The target was the ribonuclease P protein component from Candidatus Hydrogenedentes.

Target sequence: MTETLRRAVPSPLGFPRSARITRPSDFKRVFEQGRKTVGGNFICYAARGEEGEGSRLGFAVSRKTGNAVARNRTKRRLREYFRLHRAQFLPDTLVVVVARPGCSALSAAECAQELESLFRRGGLLRG

Starting nanobody, numbered sequentially rather than by an antibody scheme: QVQLVETGGGLVQAGGSLRLSCATSGFTFKNYGMGWYRQAPGKERELVASINIFGDTKYADSVKGRFTISRDNAKNTISLEMNSLKPDDTAVYYCNILGKDPKSPANWGQGTQVTVSS

Computed backbone of the complex, before any changes:
């Protein structure tokens, strides 16, 4: 388990559509031009976004990570992580998390811990 | 195998300047944030300056305005320019990737000693 004093950061809109990467061109830019940080069960691609747009977050969960039920659970865990933590990301940053095979074996707490470690190694989080 | 080699420390008078350098190898440098940490006698290692994968910098309050971190992705190095040095800056200085547990004993270089006399 990670920190005992993890602070829930208020996000009045949770994880709105404006905070998501949805356009194929944005995914393409992040995958082609972004920096890649590899973790045990996730890969982070990050690129600088347009000034003033705020942080935008997306994910890719392929069939390699499990059946449809497992993939949907992984997607829900990633959305929940982003909902709780998106205010902690540096502004104007595009982040795409790619799930690796084996990620469905993680507990929710282990998933959150691996994601936080991955983002800190890129210096993508405030404080 | 990750290697981190810190150089540039020394003895300086208060108000003086030093420039530290960190040579790295064994990982894809441009894809990681980097930081300078320091450990004074009897204290825990602390992050004092960081530079992320985009070049954005952050500083501990105790060094803001006096220290400048920079990175050279072509040479796989980071640097720390330290100005207006104070005796409280006396410490062994280390570089490492961001997100490293400062209390972990593994995967640190030897560090470089900075001693600031009054």

All structures and binding outcomes here were computational predictions, and none was measured.

Trial 1 made I97L in the binder's CDR3, where the isoleucine lay against target R121. The mutation was predicted to be harmless but no help, so the starting design remained the reference, the best design so far. L97 kept no consistent contact with the target, which suggested that this packing was dispensable.

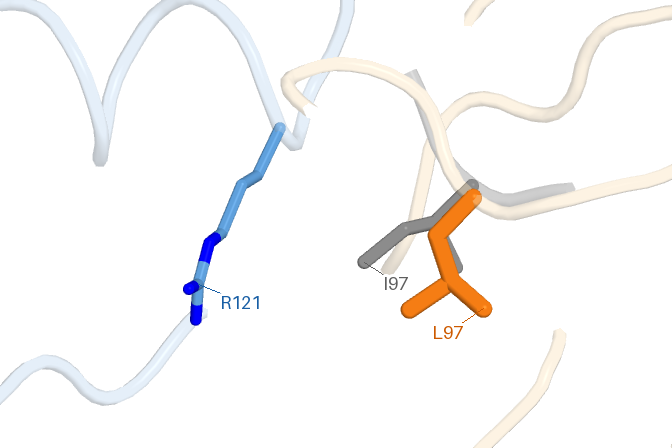
I97L beside target R121, with the old side chain in gray, the new one in orange and the target in blue. Only one of the repeated predictions is pictured each time, with dashes for its possible hydrogen bonds; a bond that most other predictions lack is treated as absent in the text.

Trial 2 introduced G99P at a CDR3 glycine that only grazed target R120. By the model, the variant was far less likely to bind, and it was dropped. No reliable bound structure emerged. Proline restricts the backbone and may have ruled out a loop shape that glycine allowed.

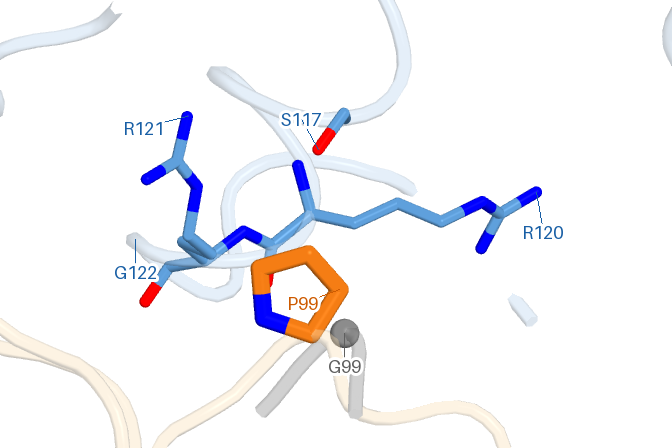
G99P laid onto the earlier design's pose, near target S117, R120, R121 and G122.

Trial 3 tested K30S in CDR1. The lysine rested against target R35 and hydrogen-bonded to it through its own backbone, bringing two positive charges close together. The variant was about level with the reference by the score and was not kept. S30 hardly reached R35, so any relief from repulsion may have been offset by lost contact.

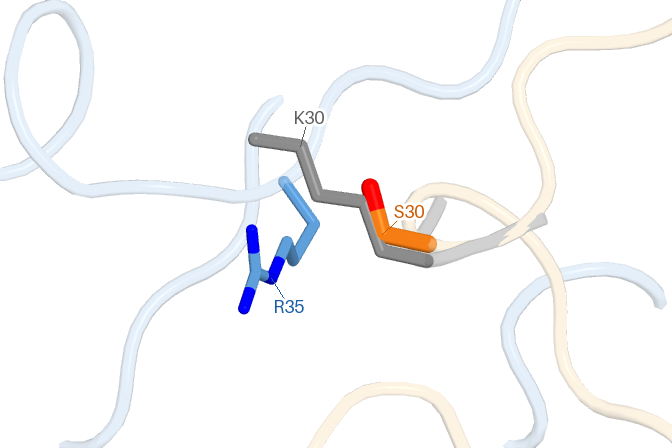
K30S next to target R35.

Trial 4 combined Y32F+F54V. Binder Y32 in CDR1 leaned on target T37 and R121. Binder F54 in CDR2 nestled among target A46, A47, R48, T93 and L124, with a backbone hydrogen bond to R48. The pair was predicted to be very harmful and was discarded, with no trustworthy pose to inspect. Valine may have been too small for the patch that the ring covered, although losing the tyrosine hydroxyl could also have mattered.

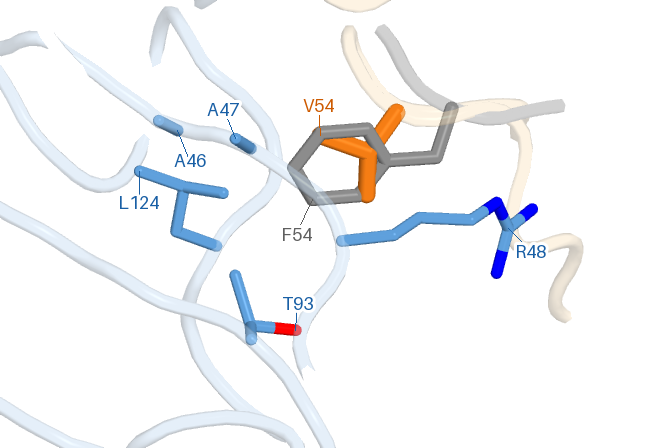
F54V among target A46, A47, R48, T93 and L124.

Trial 5 paired N31D+L98A. Binder N31 touched target R35 and K36 and formed hydrogen bonds with the K36 backbone and with T37, while binder L98 lay against target R121. Far inferior by the score, the variant was set aside. It could not be placed with confidence, and the two effects could not be separated. Adding an acid near basic residues was evidently no guarantee of a gain.

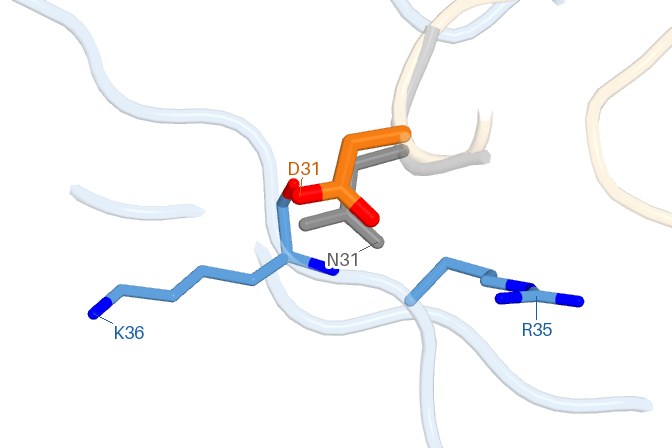
N31D beside target R35 and K36.

In trial 6, N52G removed a CDR2 side chain that sat against target G123 and hydrogen-bonded to its backbone. The model rated binding much less likely, and the reference stood. No dependable complex was found. The asparagine probably anchored CDR2 to this target loop, whereas glycine offered no side-chain bond and more flexibility.

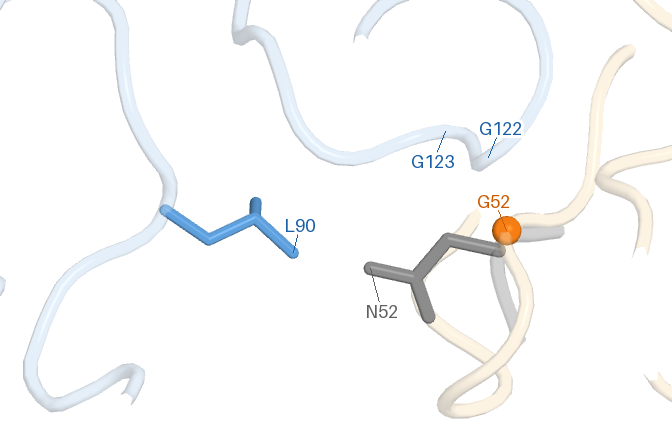
N52G near target L90, G122 and G123.

Trial 7 made Y32R+L98A, replacing two binder residues that both contacted target R121, with the tyrosine also reaching target T37. This combination was predicted to be strongly harmful and was not retained. Its pose was uncertain. An arginine could have been repelled by R121, but L98A, shared with trial 5, was just as plausible a cause.

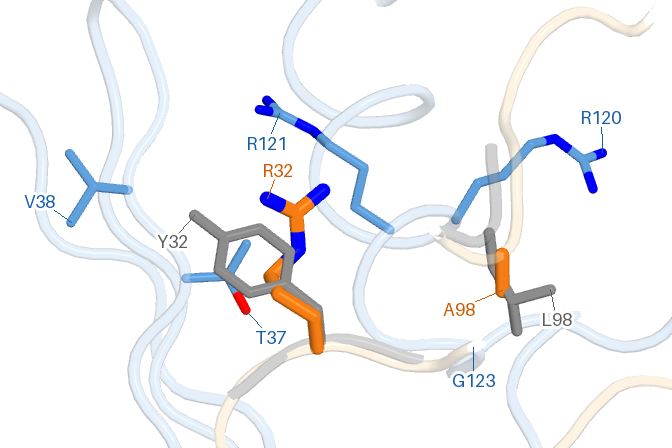
Y32R+L98A laid onto the earlier design's pose, with target T37, V38, R120, R121 and G123.

Trial 8 applied L98S alone, swapping the leucine against target R121 for a small polar residue. The score ranked it far inferior, so leucine stayed. Although no convincing pose resulted, the single mutation showed that this position was sensitive. A bulky nonpolar side chain may have supported the shape of CDR3, quite apart from touching the target.

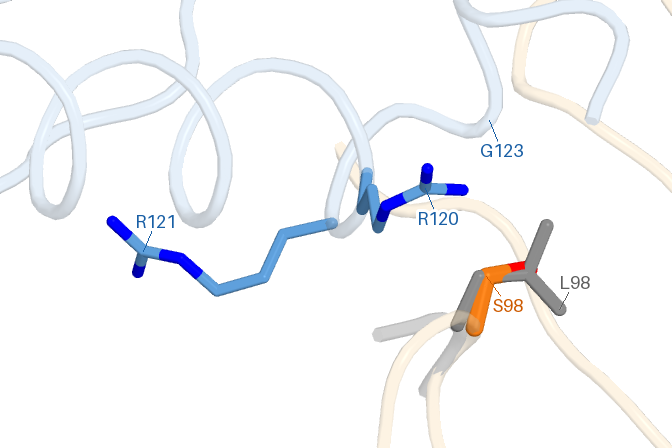
L98S near target R120, R121 and G123.

Trial 9 brought together G33F+F54Y. Binder G33 shared a backbone-to-backbone hydrogen bond with target R121, and binder F54 covered the patch around target A46 and L124. By the model, this variant was far less likely to bind, and it went no further. Its placement was unresolved. A ring at position 33 might have held the backbones apart, or the new hydroxyl at 54 might have suited that largely nonpolar patch poorly.

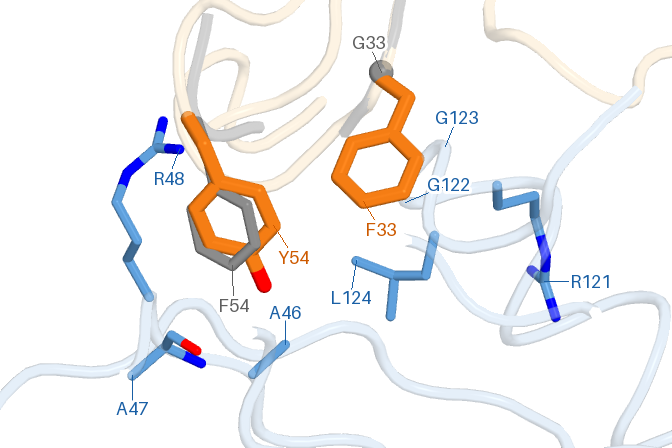
G33F+F54Y laid onto the earlier design's pose, with target A46 to R48 and R121 to L124.

Trial 10 used D56Q to neutralize the CDR2 aspartate that formed a salt bridge with target R48. The predicted harm was large, and the aspartate was kept. The variant had no well-defined pose, consistent with the charge pair helping to hold CDR2 in place. Glutamine can form hydrogen bonds but cannot supply that ionic attraction.

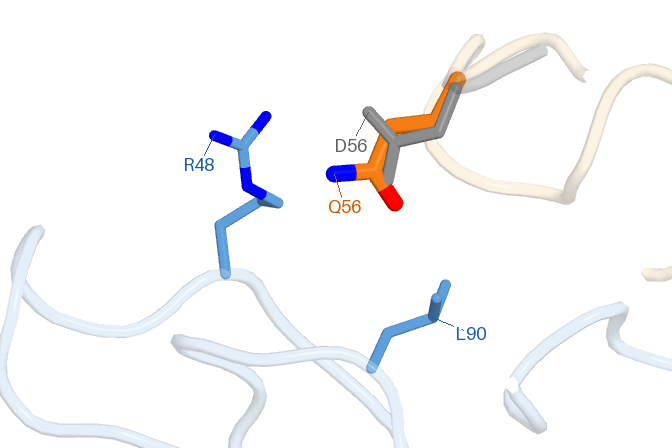
D56Q beside target R48 and L90.

Trial 11 made K30E, reversing the charge of the binder lysine that lay against target R35 and bonded to it through the backbone. The variant was superior by the score and became the reference. E30 still rested on R35, without the hydrogen bond, and binder L98 no longer packed against target R121. No salt bridge appeared, but since neutral serine had brought no gain, a general attraction between glutamate and this basic surface was a reasonable explanation.

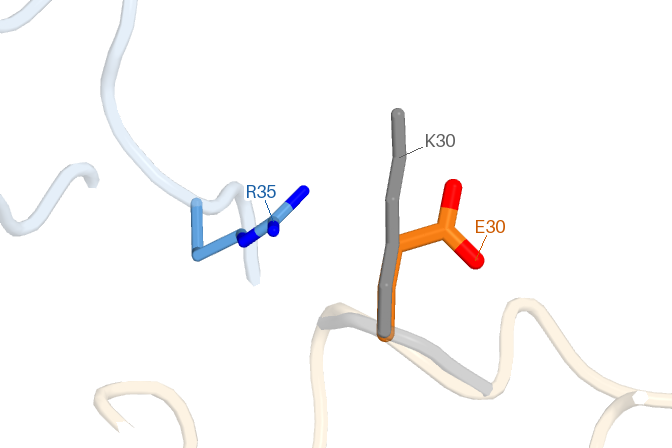
K30E next to target R35.

Trial 12 added F54W+K58Q to the new reference. There, binder F54 still covered target A46, A47, R48, T93 and L124, and binder K58 hydrogen-bonded to the backbone of target R126. Binding became far less likely, by the model, and neither mutation was carried forward. With no reliable structure, crowding by the larger ring and loss of the lysine's bond both remained possible causes.

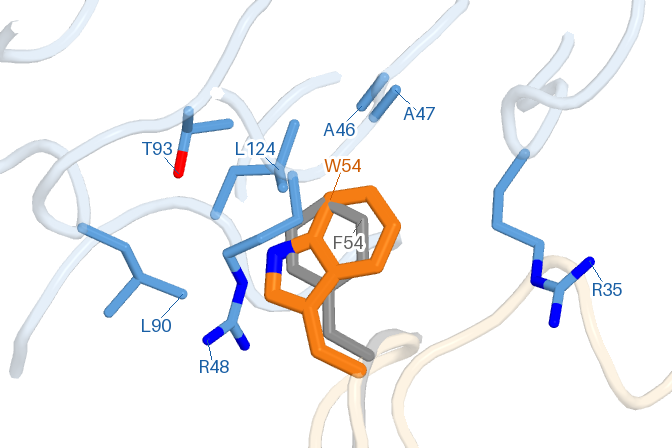
F54W among target R35, A46, A47, R48, L90, T93 and L124.

Trial 13 altered CDR3 with I97V+L98T. Binder I97 lay against target R121, while L98 by then only brushed target R120, R121 and G123. The pair was far inferior by the score and was rejected. No credible pose emerged, and such modest contacts did not readily explain the loss. As with L98S, a smaller polar residue may have unsettled the loop, though the valine could have contributed.

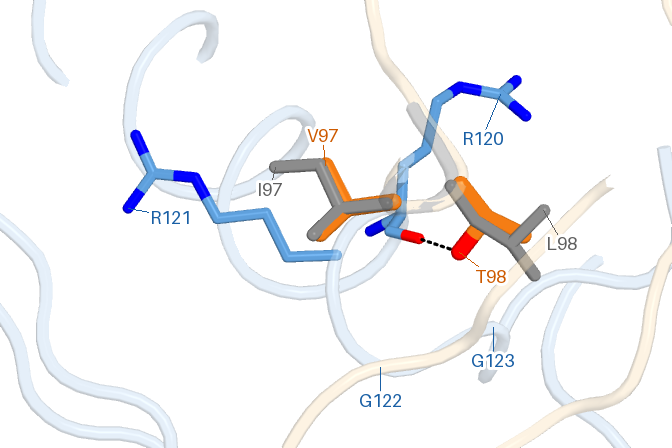
I97V+L98T near target R120, R121, G122 and G123.

In trial 14, D56F put an aromatic ring in place of the binder's salt-bridge partner for target R48. It was predicted to be harmful, leaving the reference unchanged. F56 did settle against R48, but that contact apparently could not replace the charge pair. Both uncharged replacements thus pointed to the value of an acid here.

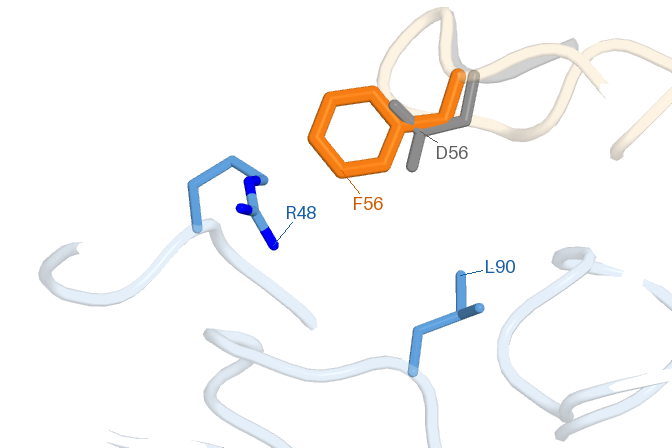
D56F beside target R48 and L90.

Trial 15 changed CDR1 with N31Q+Y32A. Binder N31 contacted target R35 and K36, with hydrogen bonds to the K36 backbone and to T37, and binder Y32 leaned on target T37 and R121. The model found this variant more likely to bind, and it became the reference, with K30E retained.

Q31 kept the packing against K36 and its own backbone bond to T37 but lost its other contacts, while A32 scarcely reached R121. Around target R35, binder E30 lost its packing, binder I53 gained a backbone hydrogen bond and binder F54 gained a contact. Removing the bulky ring may have let CDR2 settle closer to R35, although neither mutation was tested alone.

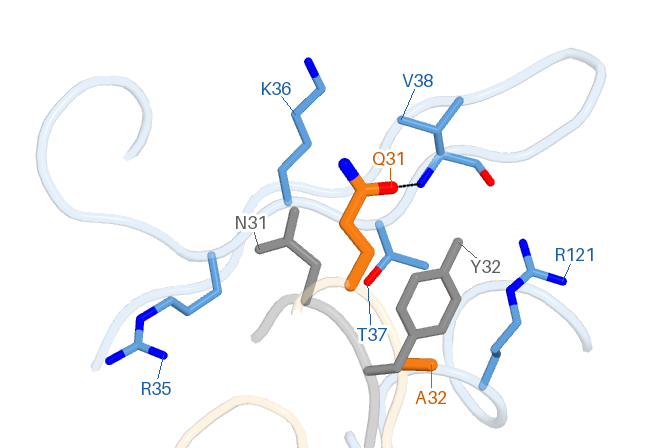
N31Q+Y32A with target R35, K36, T37, V38 and R121.

Trial 16 introduced I97K where the binder's isoleucine still touched target R121. By the score it was greatly inferior, and isoleucine stayed. K97 made no lasting contact with the target. Leucine had lost the same contact harmlessly in trial 1, so the likelier problem was a positive charge near R121, or in a spot suited to a nonpolar residue.

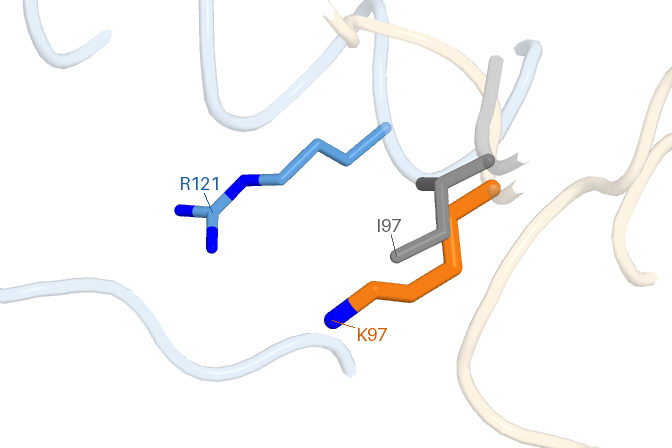
I97K beside target R121.

Trial 17 tested G33L at the CDR1 glycine whose backbone bonded to that of target R121. The mutation was predicted to be severely harmful and was not adopted. The binder could not be positioned reliably. Together with the variant containing G33F, this suggested that the close backbone approach left no room for a large side chain.

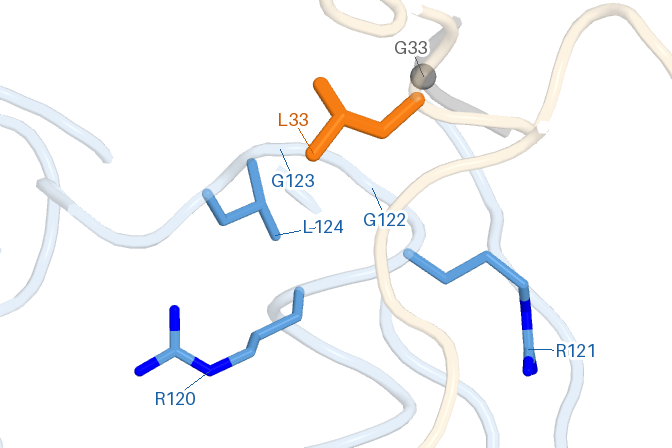
G33L laid onto the earlier design's pose, near target R120 to L124.

Trial 18 made F54W on its own, where the binder's phenylalanine now contacted target R35, A46, A47, R48, T93 and L124. The variant was much less likely to bind, by the model, and the reference held. No secure pose was obtained. Variants carrying valine or tyrosine here had also fared badly, albeit with other mutations, so the patch seemed closely matched to phenylalanine's size and nonpolar character.

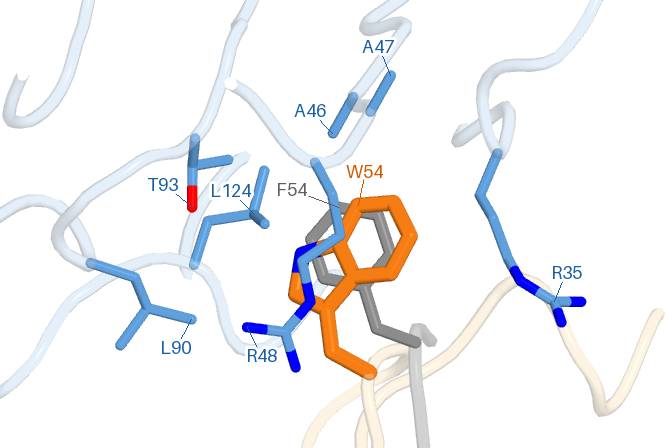
F54W surrounded by target R35, A46, A47, R48, L90, T93 and L124.

The best design overall was K30E+N31Q+Y32A, reached in trial 15. It was superior to the starting nanobody by the score, and its interface was predicted with moderate confidence.

Final sequence: QVQLVETGGGLVQAGGSLRLSCATSGFTFEQAGMGWYRQAPGKERELVASINIFGDTKYADSVKGRFTISRDNAKNTISLEMNSLKPDDTAVYYCNILGKDPKSPANWGQGTQVTVSS

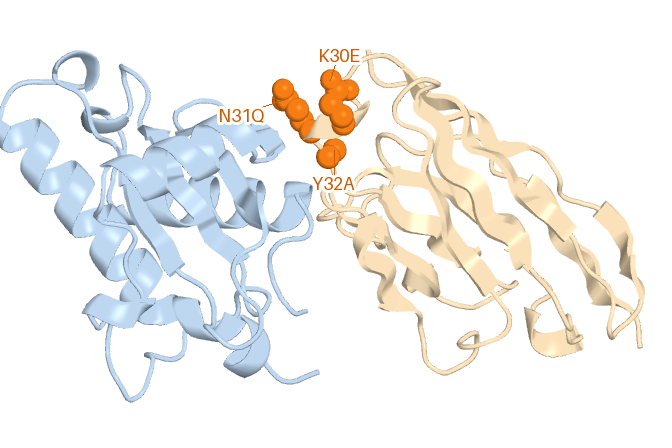
The whole final complex, with the target in pale blue, the binder in pale orange and the side chains that differ from the start as orange spheres.

Against this target, the predictions favored a binder whose CDR2 carried most of the interface. That meant phenylalanine at 54 for the patch around target A46 and L124, aspartate at 56 to pair with target R48, and asparagine at 52 to bond to the target G123 backbone. Binder I53, against target R35, G122 and L124, and binder K58, bonded to the target L125 backbone, also took part, though the first was never varied and the second never alone.

In CDR1, the predictions favored an acid at 30, glutamine at 31 together with alanine at 32, and glycine at 33 for the backbone bond to target R121. In CDR3, they favored isoleucine or leucine at 97, leucine at 98 and glycine at 99, despite little direct contact. They argued against bulk at 33, removing the side chain at 52, resizing 54, neutralizing 56, a positive charge at 97, a small residue at 98 and proline at 99.